Substitutions in a minibinder against a Mycobacteroides oxidoreductase

The target was a deazaflavin-dependent oxidoreductase of the nitroreductase family, from Mycobacteroides.

Target sequence: MTKRIMLLTHTGRASGRPRHAALEVVEHGDDGSIVAASGFGRAADWYKNVRKTPEVTIQVGSRAHRARASELSTEEGGDLMAHYAMRRPRSAKQLSRLMGFEVDGSADDFREVGRAIPFVRFTPTP

Starting binder sequence: MSEKEKEKKELEELREELSEAKEELAEKNEKAVEEIEDPEAKKLARQIYKKAKKLINPPEVDEDLLVAAIFLMEAYVALISGNVDYKRYKHLVQ

Co-folded model of the target and the binder:
Amino acid sequence: MTKRIMLLTHTGRASGRPRHAALEVVEHGDDGSIVAASGFGRAADWYKNVRKTPEVTIQVGSRAHRARASELSTEEGGDLMAHYAMRRPRSAKQLSRLMGFEVDGSADDFREVGRAIPFVRFTPTP
Amino acid sequence: MSEKEKEKKELEELREELSEAKEELAEKNEKAVEEIEDPEAKKLARQIYKKAKKLINPPEVDEDLLVAAIFLMEAYVALISGNVDYKRYKHLVQ
Repeated sequence: MTKRIMLLTHTGRASGRPRHAALEVVEHGDDGSIVAASGFGRAADWYKNVRKTPEVTIQVGSRAHRARASELSTEEGGDLMAHYAMRRPRSAKQLSRLMGFEVDGSADDFREVGRAIPFVRFTPTP
Repeated sequence: MSEKEKEKKELEELREELSEAKEELAEKNEKAVEEIEDPEAKKLARQIYKKAKKLINPPEVDEDLLVAAIFLMEAYVALISGNVDYKRYKHLVQ
């Protein structure tokens, strides 16, 4: 069964305190990594925090793992969004609207929107 | 199992995941919500959480509502950080 919700524990960039977020998992990697979108863009608190402190804890299902955050490139984000829209068109459309876009439903439109969305990969660490 | 039955089962599993995440976030952030200084931001955070709870629990499970609830929970945690302009989130409860 493919889980769609992750819990992220990240470090507040000013306070140093643990912070918590719930995010949709937009991709599961074969290496156990997962990708989430910043639905509120680069201004989102969790996004800013993981850029400063990429060492985080992620929880998918009942298991928690330490992980390291890394941002996808613009081209990777576009490709990922186009593929995500094929699997989860309702989620992709709502994410697009959240970022201020209206899409016609085509892969090309979703790819262009995905280039504007910050996507973050969380890769498990020992 | 038919395609419709698989889709409904997947949505029920998503609802369960999201409901558990919502409750865990509420527990972990209980004090942070009380500590929000701006009364309008505090009011909005409570409204967003209440709306997410409502969208997760409709009479029949609905993917559009569950997806909206995911993004409401992302907004909820952004507001309780105290580092965002709450006005950019007001449209989520209108």

All structures and binding effects here were computed predictions, not measurements.

The first mutant carried the binder substitutions E24H and E74T, and the modelled interface deteriorated sharply. In helix 3, E74 had hydrogen-bonded to the target's W46 and G39 backbone, whereas the shorter threonine only rested against target A22 and F40. In helix 1, H24 gave up the contact with target L7. Either loss could have mattered. The starting design remained the parent, the best design so far, on which each mutant was built.

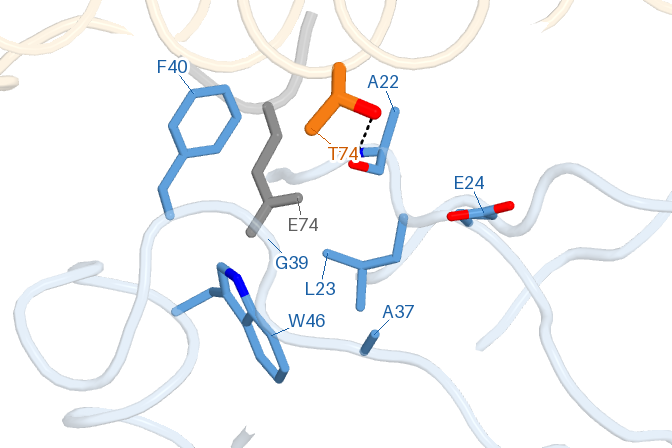
E74T, with the old side chain in gray, the new one in orange, and target residues including A22, G39, F40 and W46 in blue. The close-ups each come from a single predicted structure, whose polar contacts are dashed; only those that persist from model to model count as bonds in the text.

V67G with K87G was predicted to be harmful. V67, in helix 3, had lain against S91 and Q94 of a target helix, which glycine hardly reached. Position 87, in helix 4, had no stable contact before or after. Lost packing was a plausible cause, though glycine can also destabilize helices.

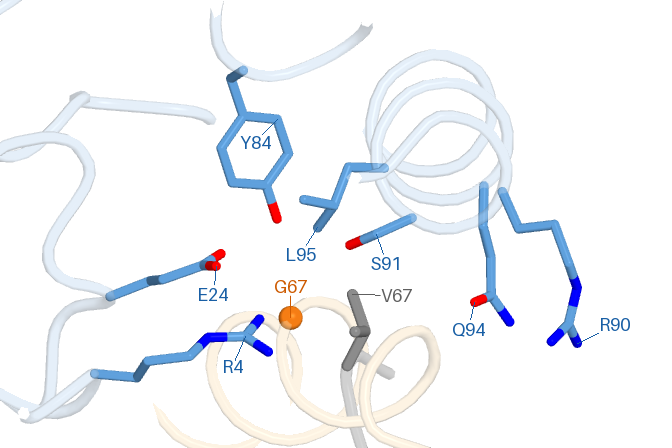
V67G beside target S91, Q94 and L95.

E13Y, L14W and E74L made a mutant far less likely to bind, by the model. In helix 1, E13 had touched target M1, and L14 target R4 and I5. Large rings may have crowded that end, and leucine could not supply the side-chain hydrogen bonds of E74. The model found no reliable placement for this binder, so both ideas remained conjecture.

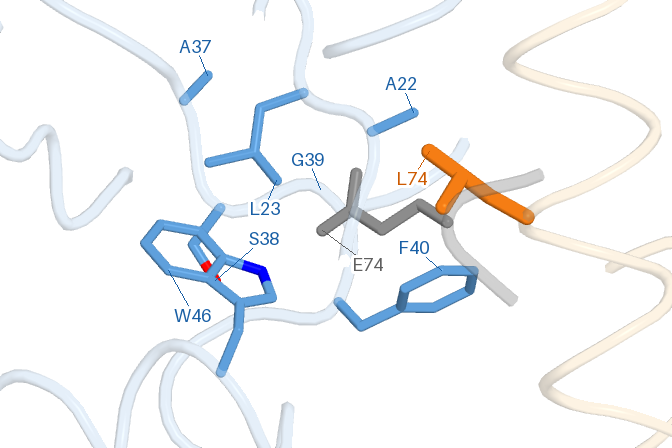
E74L with target L23, G39, F40 and W46.

For K28L, A68G and E74Q, the predicted effect was strongly negative. L28, in helix 1, still met target H20. In helix 3, G68 lost a backbone hydrogen bond to target Q94, and Q74 stayed against target L23 and F40 without the glutamate's hydrogen bonds. The whole binder also shifted, and no single substitution could be blamed.

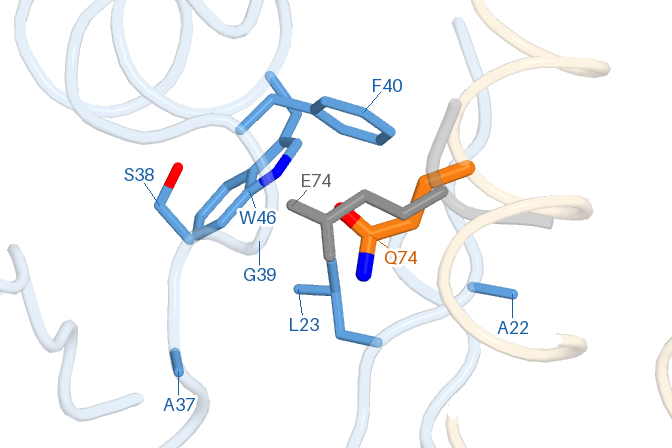
E74Q near target L23, G39, F40 and W46.

With A78E and L92M, the modelled interface improved greatly. A78, in helix 3, had made no lasting contact, but glutamate reached target A44 and D45 and hydrogen-bonded to the backbone of target D45 and W46. Backbone NH groups at the start of a helix suit a carboxylate, which may explain why an acid fitted beside an aspartate. In helix 4, M92 kept the contact with target F40 and added L98. Although binder E74 lost its bond to target W46, the pair was carried forward in the new parent.

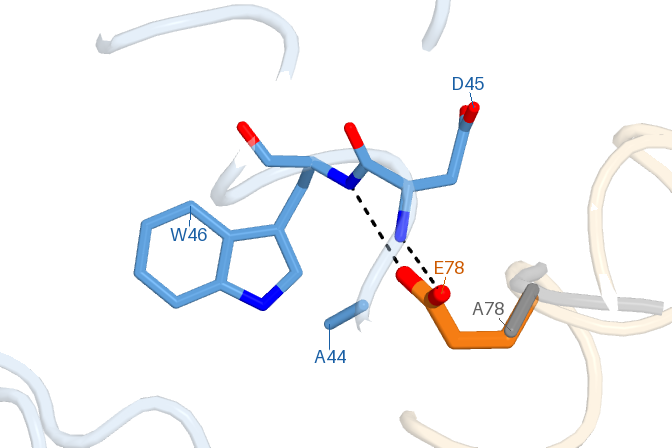
A78E with target A44, D45 and W46.

E74T with S81A was predicted to be harmful to this parent. Threonine exchanged a hydrogen bond to the target's G39 backbone for one to its A22 backbone, keeping F40 but leaving L23. Further along helix 3, A81 still touched target D45 but lacked the backbone hydrogen bond that S81 had made with target R19. The cost could have come from either site.

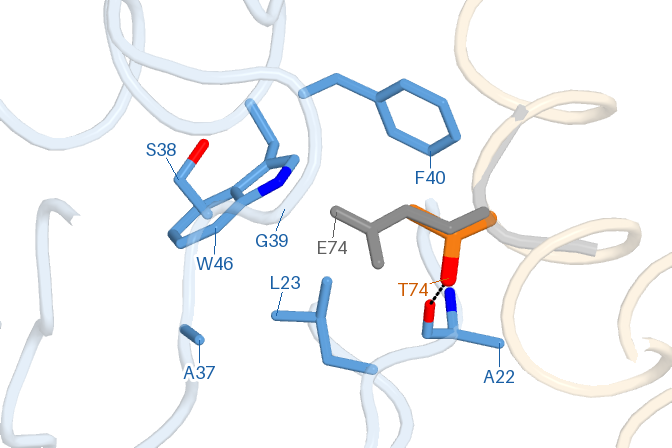
E74T among target A22, L23, G39 and F40.

L25I, F71Y and E78A together were predicted to be very damaging. In helix 1, L25 had spanned target L7, H20, A21 and A22, while isoleucine held only L7. In helix 3, Y71 gained a hydrogen bond to target E24, but A78 surrendered the bonds to the target's D45 and W46 backbone. The losses apparently outweighed the gain, consistent with a useful role for E78.

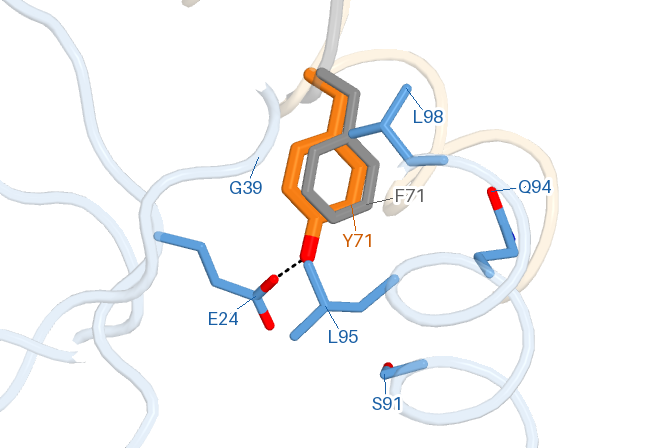
F71Y beside target E24, G39, L95 and L98.

The combination of F71Y, E74T and R88L had a negative predicted effect. Y71 again bonded to target E24, and T74 to the target's A22 backbone, while binder position 88, in helix 4, only grazed target A43 with either side chain. Elsewhere, binder A68 lost its bond to target Q94, and binder L25 left target A21. This mixed exchange did not clearly explain the result.

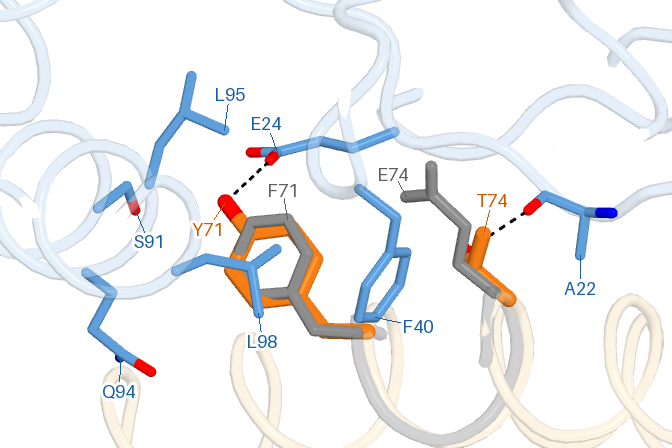
F71Y and E74T with target A22, E24, F40, Q94 and L98.

E23D and K28E, both in helix 1, were predicted to be harmless but brought no advantage. Position 23 had no consistent target partner in either form. E28 turned a simple contact with target H20 into a hydrogen bond, perhaps offset by binder L25 leaving target A21 and A22. The parent was kept.

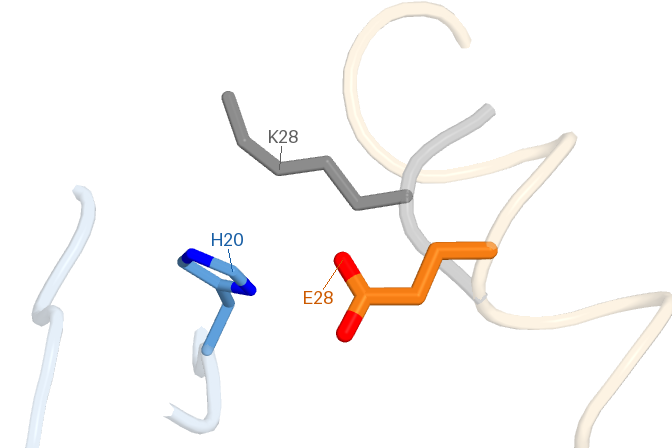
K28E next to target H20.

Under A68L, E74T and S81G, the modelled interface deteriorated markedly. L68 lost the backbone hydrogen bond to target Q94, T74 retained only target F40, and G81 let go of target R19 and D45. Helix 3 thus shed polar contacts along its length, and the losses probably added up.

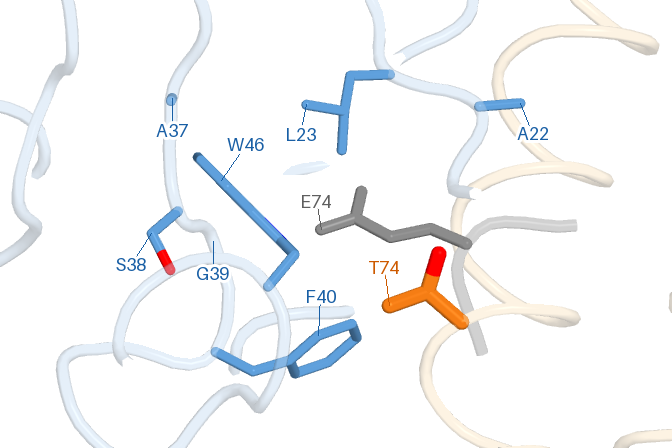
E74T near target L23, G39 and F40.

The model judged a mutant with E10D, K28H and E74Y much less likely to bind. Position 10, in helix 1, stayed at the fringe of the interface, and H28 preserved the contact with target H20. Y74 hydrogen-bonded to the target backbone at E24 instead of G39. Meanwhile binder D64 and A68 lost their bonds to target Q94, and binder E78 its bond to the target's W46 backbone. The bulky ring may have disturbed the seating of helix 3.

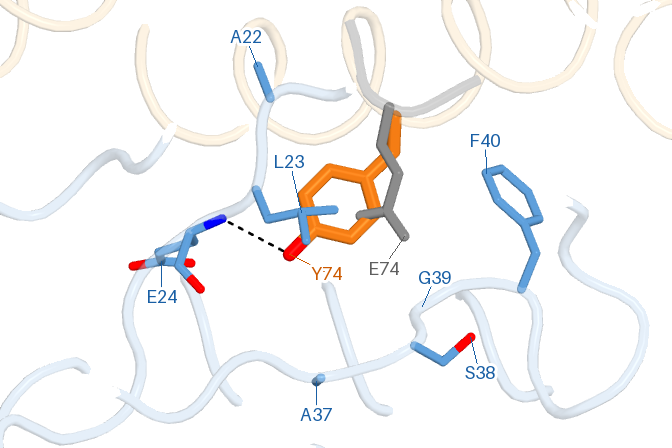
E74Y among target L23, E24, G39 and F40.

E74Q, A75V and V84L were predicted to be tolerated, with no net gain, and were not kept. Q74 only brushed the target and lost the bond to its G39 backbone. However, V75 in helix 3 stayed against target F40, and L84 reached the same ring from the following loop. That added hydrophobic contact may have compensated, and the G39 bond appeared dispensable in this setting.

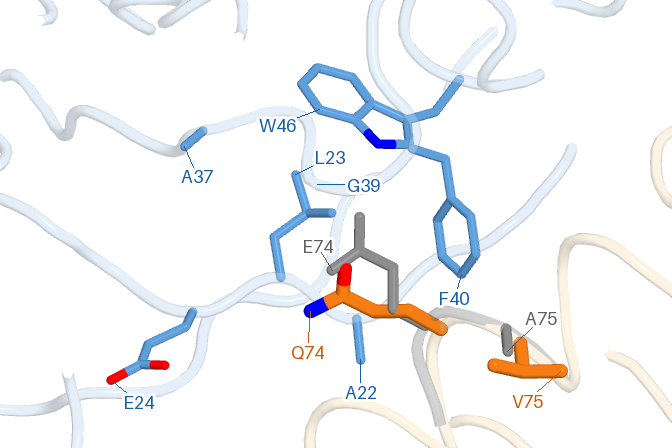
E74Q and A75V with target A22, L23, E24 and F40.

The predicted effect of E17L, F71T and S81N was severely negative. In the parent, E17 in helix 1 had hydrogen-bonded to the backbone of target R4 and I5, F71 had covered target Q94, L95 and L98, and S81 had met target R19 and D45. Leucine cannot form those side-chain bonds, and threonine offers much less hydrophobic surface than phenylalanine. With no dependable model of the new complex, these were only likely causes.

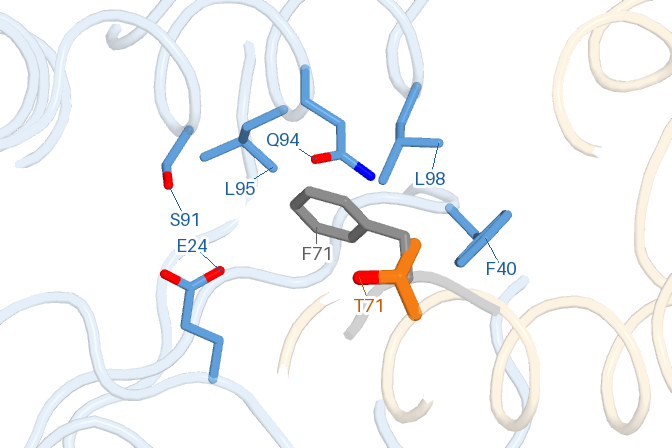
F71T with target Q94, L95 and L98.

E10D with L18K was predicted to be highly damaging. Again, the binder could not be placed with confidence. E10 had scarcely reached target R88, whereas L18, also in helix 1, had nestled against target I5. Putting a charge into that hydrophobic contact seemed the likelier cause, although E10D was never tested alone.

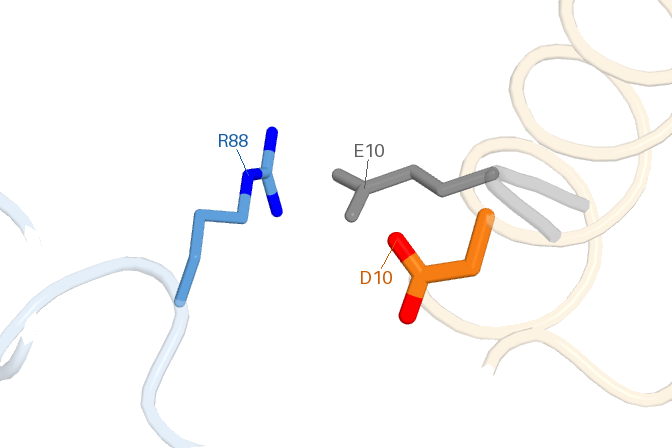
E10D near target R88, with the mutant laid onto the parent's pose.

I70Y and V77Q, both in helix 3, left the modelled interface about as good as before. Y70 hydrogen-bonded to target E24 but gave up target I5, and Q77 added a bond to the target's A22 backbone. Binder A68 and F71, meanwhile, lost contacts with target Q94. Gains and losses seemed to cancel, and the parent stood.

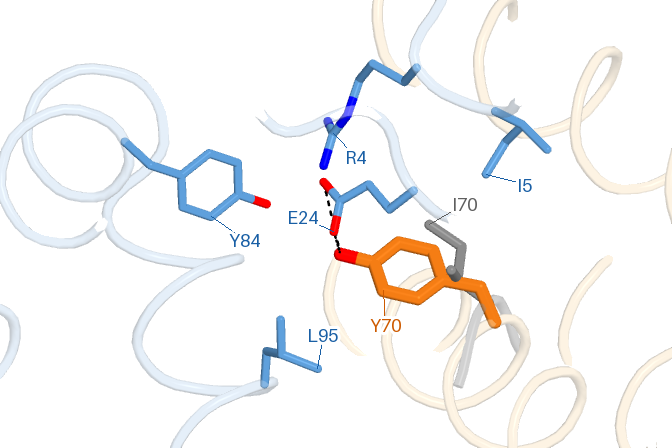
I70Y beside target R4, I5 and E24.

E17M, N83S and M92R were predicted to be very harmful. M17 still lay against target K3 and I5 but could not reproduce the glutamate's bonds to the target backbone. In the loop after helix 3, S83 lost a hydrogen bond to target D45. R92 bonded to the target's L98 backbone at the expense of methionine's hydrophobic contacts with target F40 and L98. Any of these losses could have contributed.

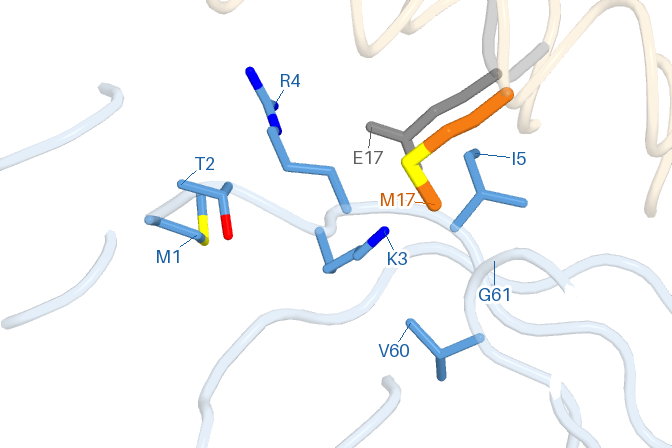
E17M with target K3, R4 and I5.

E74T, V77L and N83D were predicted to be advantageous, and all were kept. T74 bonded to the target's A22 backbone and stayed against F40. Where V77 had touched only target A21, the larger leucine covered H20, A21 and A22. D83 traded its hydrogen bond to target D45 for a salt bridge with target R19, despite the nearby like charge of D45. Binder N29 also gained a bond to target H20. Since the earlier mutants containing E74T had all fared worse than their parents, its companions probably mattered, but their contributions were not separated.

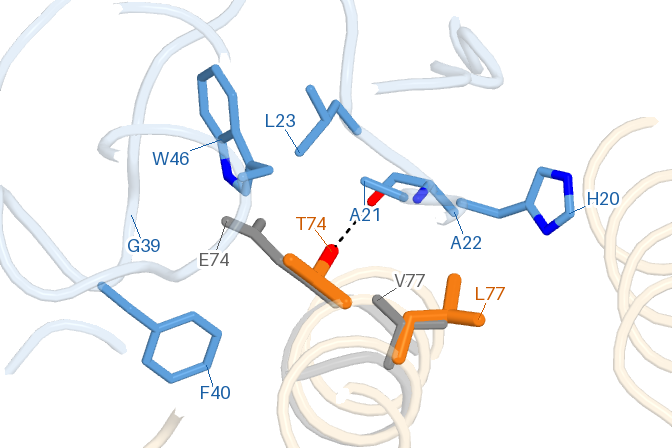
E74T and V77L among target H20, A21, A22 and F40.

That mutant was the best design overall. It carried E74T, V77L, A78E, N83D and L92M, had a confidently predicted interface, and was far more likely to bind than the starting design, by the model.

Final binder sequence: MSEKEKEKKELEELREELSEAKEELAEKNEKAVEEIEDPEAKKLARQIYKKAKKLINPPEVDEDLLVAAIFLMTAYLELISGDVDYKRYKHMVQ

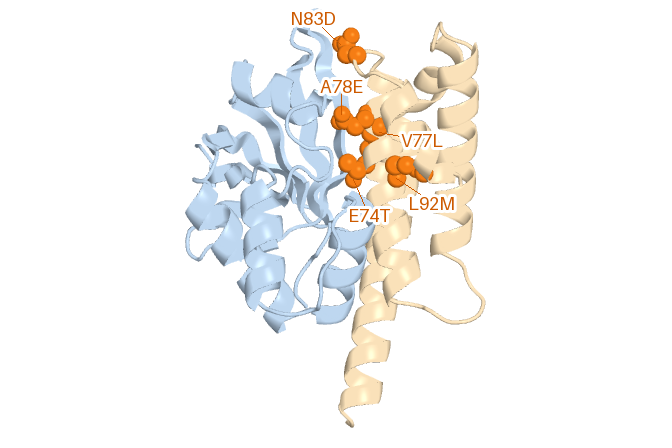
The whole final complex, with the target in pale blue, the binder in pale orange, and side chains that differ from the start as orange spheres.

Taken together, the predictions favored a binder that paired hydrogen bonds to the target backbone with hydrophobic cover, although every substitution was tested in company. Glutamate at binder position 17 held the backbone of target R4 and I5, and glutamate at 78 that of target D45 and W46. Nonpolar binder residues L14, L18 and I70 suited target I5, while L25 and L77 covered target L7 and H20 to A22. Binder F71, A75, Y89 and M92 gathered around target F40, with V67 and F71 against the target helix bearing L95. At the edges, acidic binder residues D62 and D64 met target R90, and D83 met target R19.

Binder position 74 accepted glutamate, threonine or glutamine, depending on the accompanying substitutions, while mutants with leucine or tyrosine there fared badly. The predictions also disfavored combinations that removed the glutamate at 17 or 78, put a positive charge at 18 or 92, shrank F71, or introduced glycine along helix 3. An extra hydrogen bond was seldom enough when established contacts were lost to make it.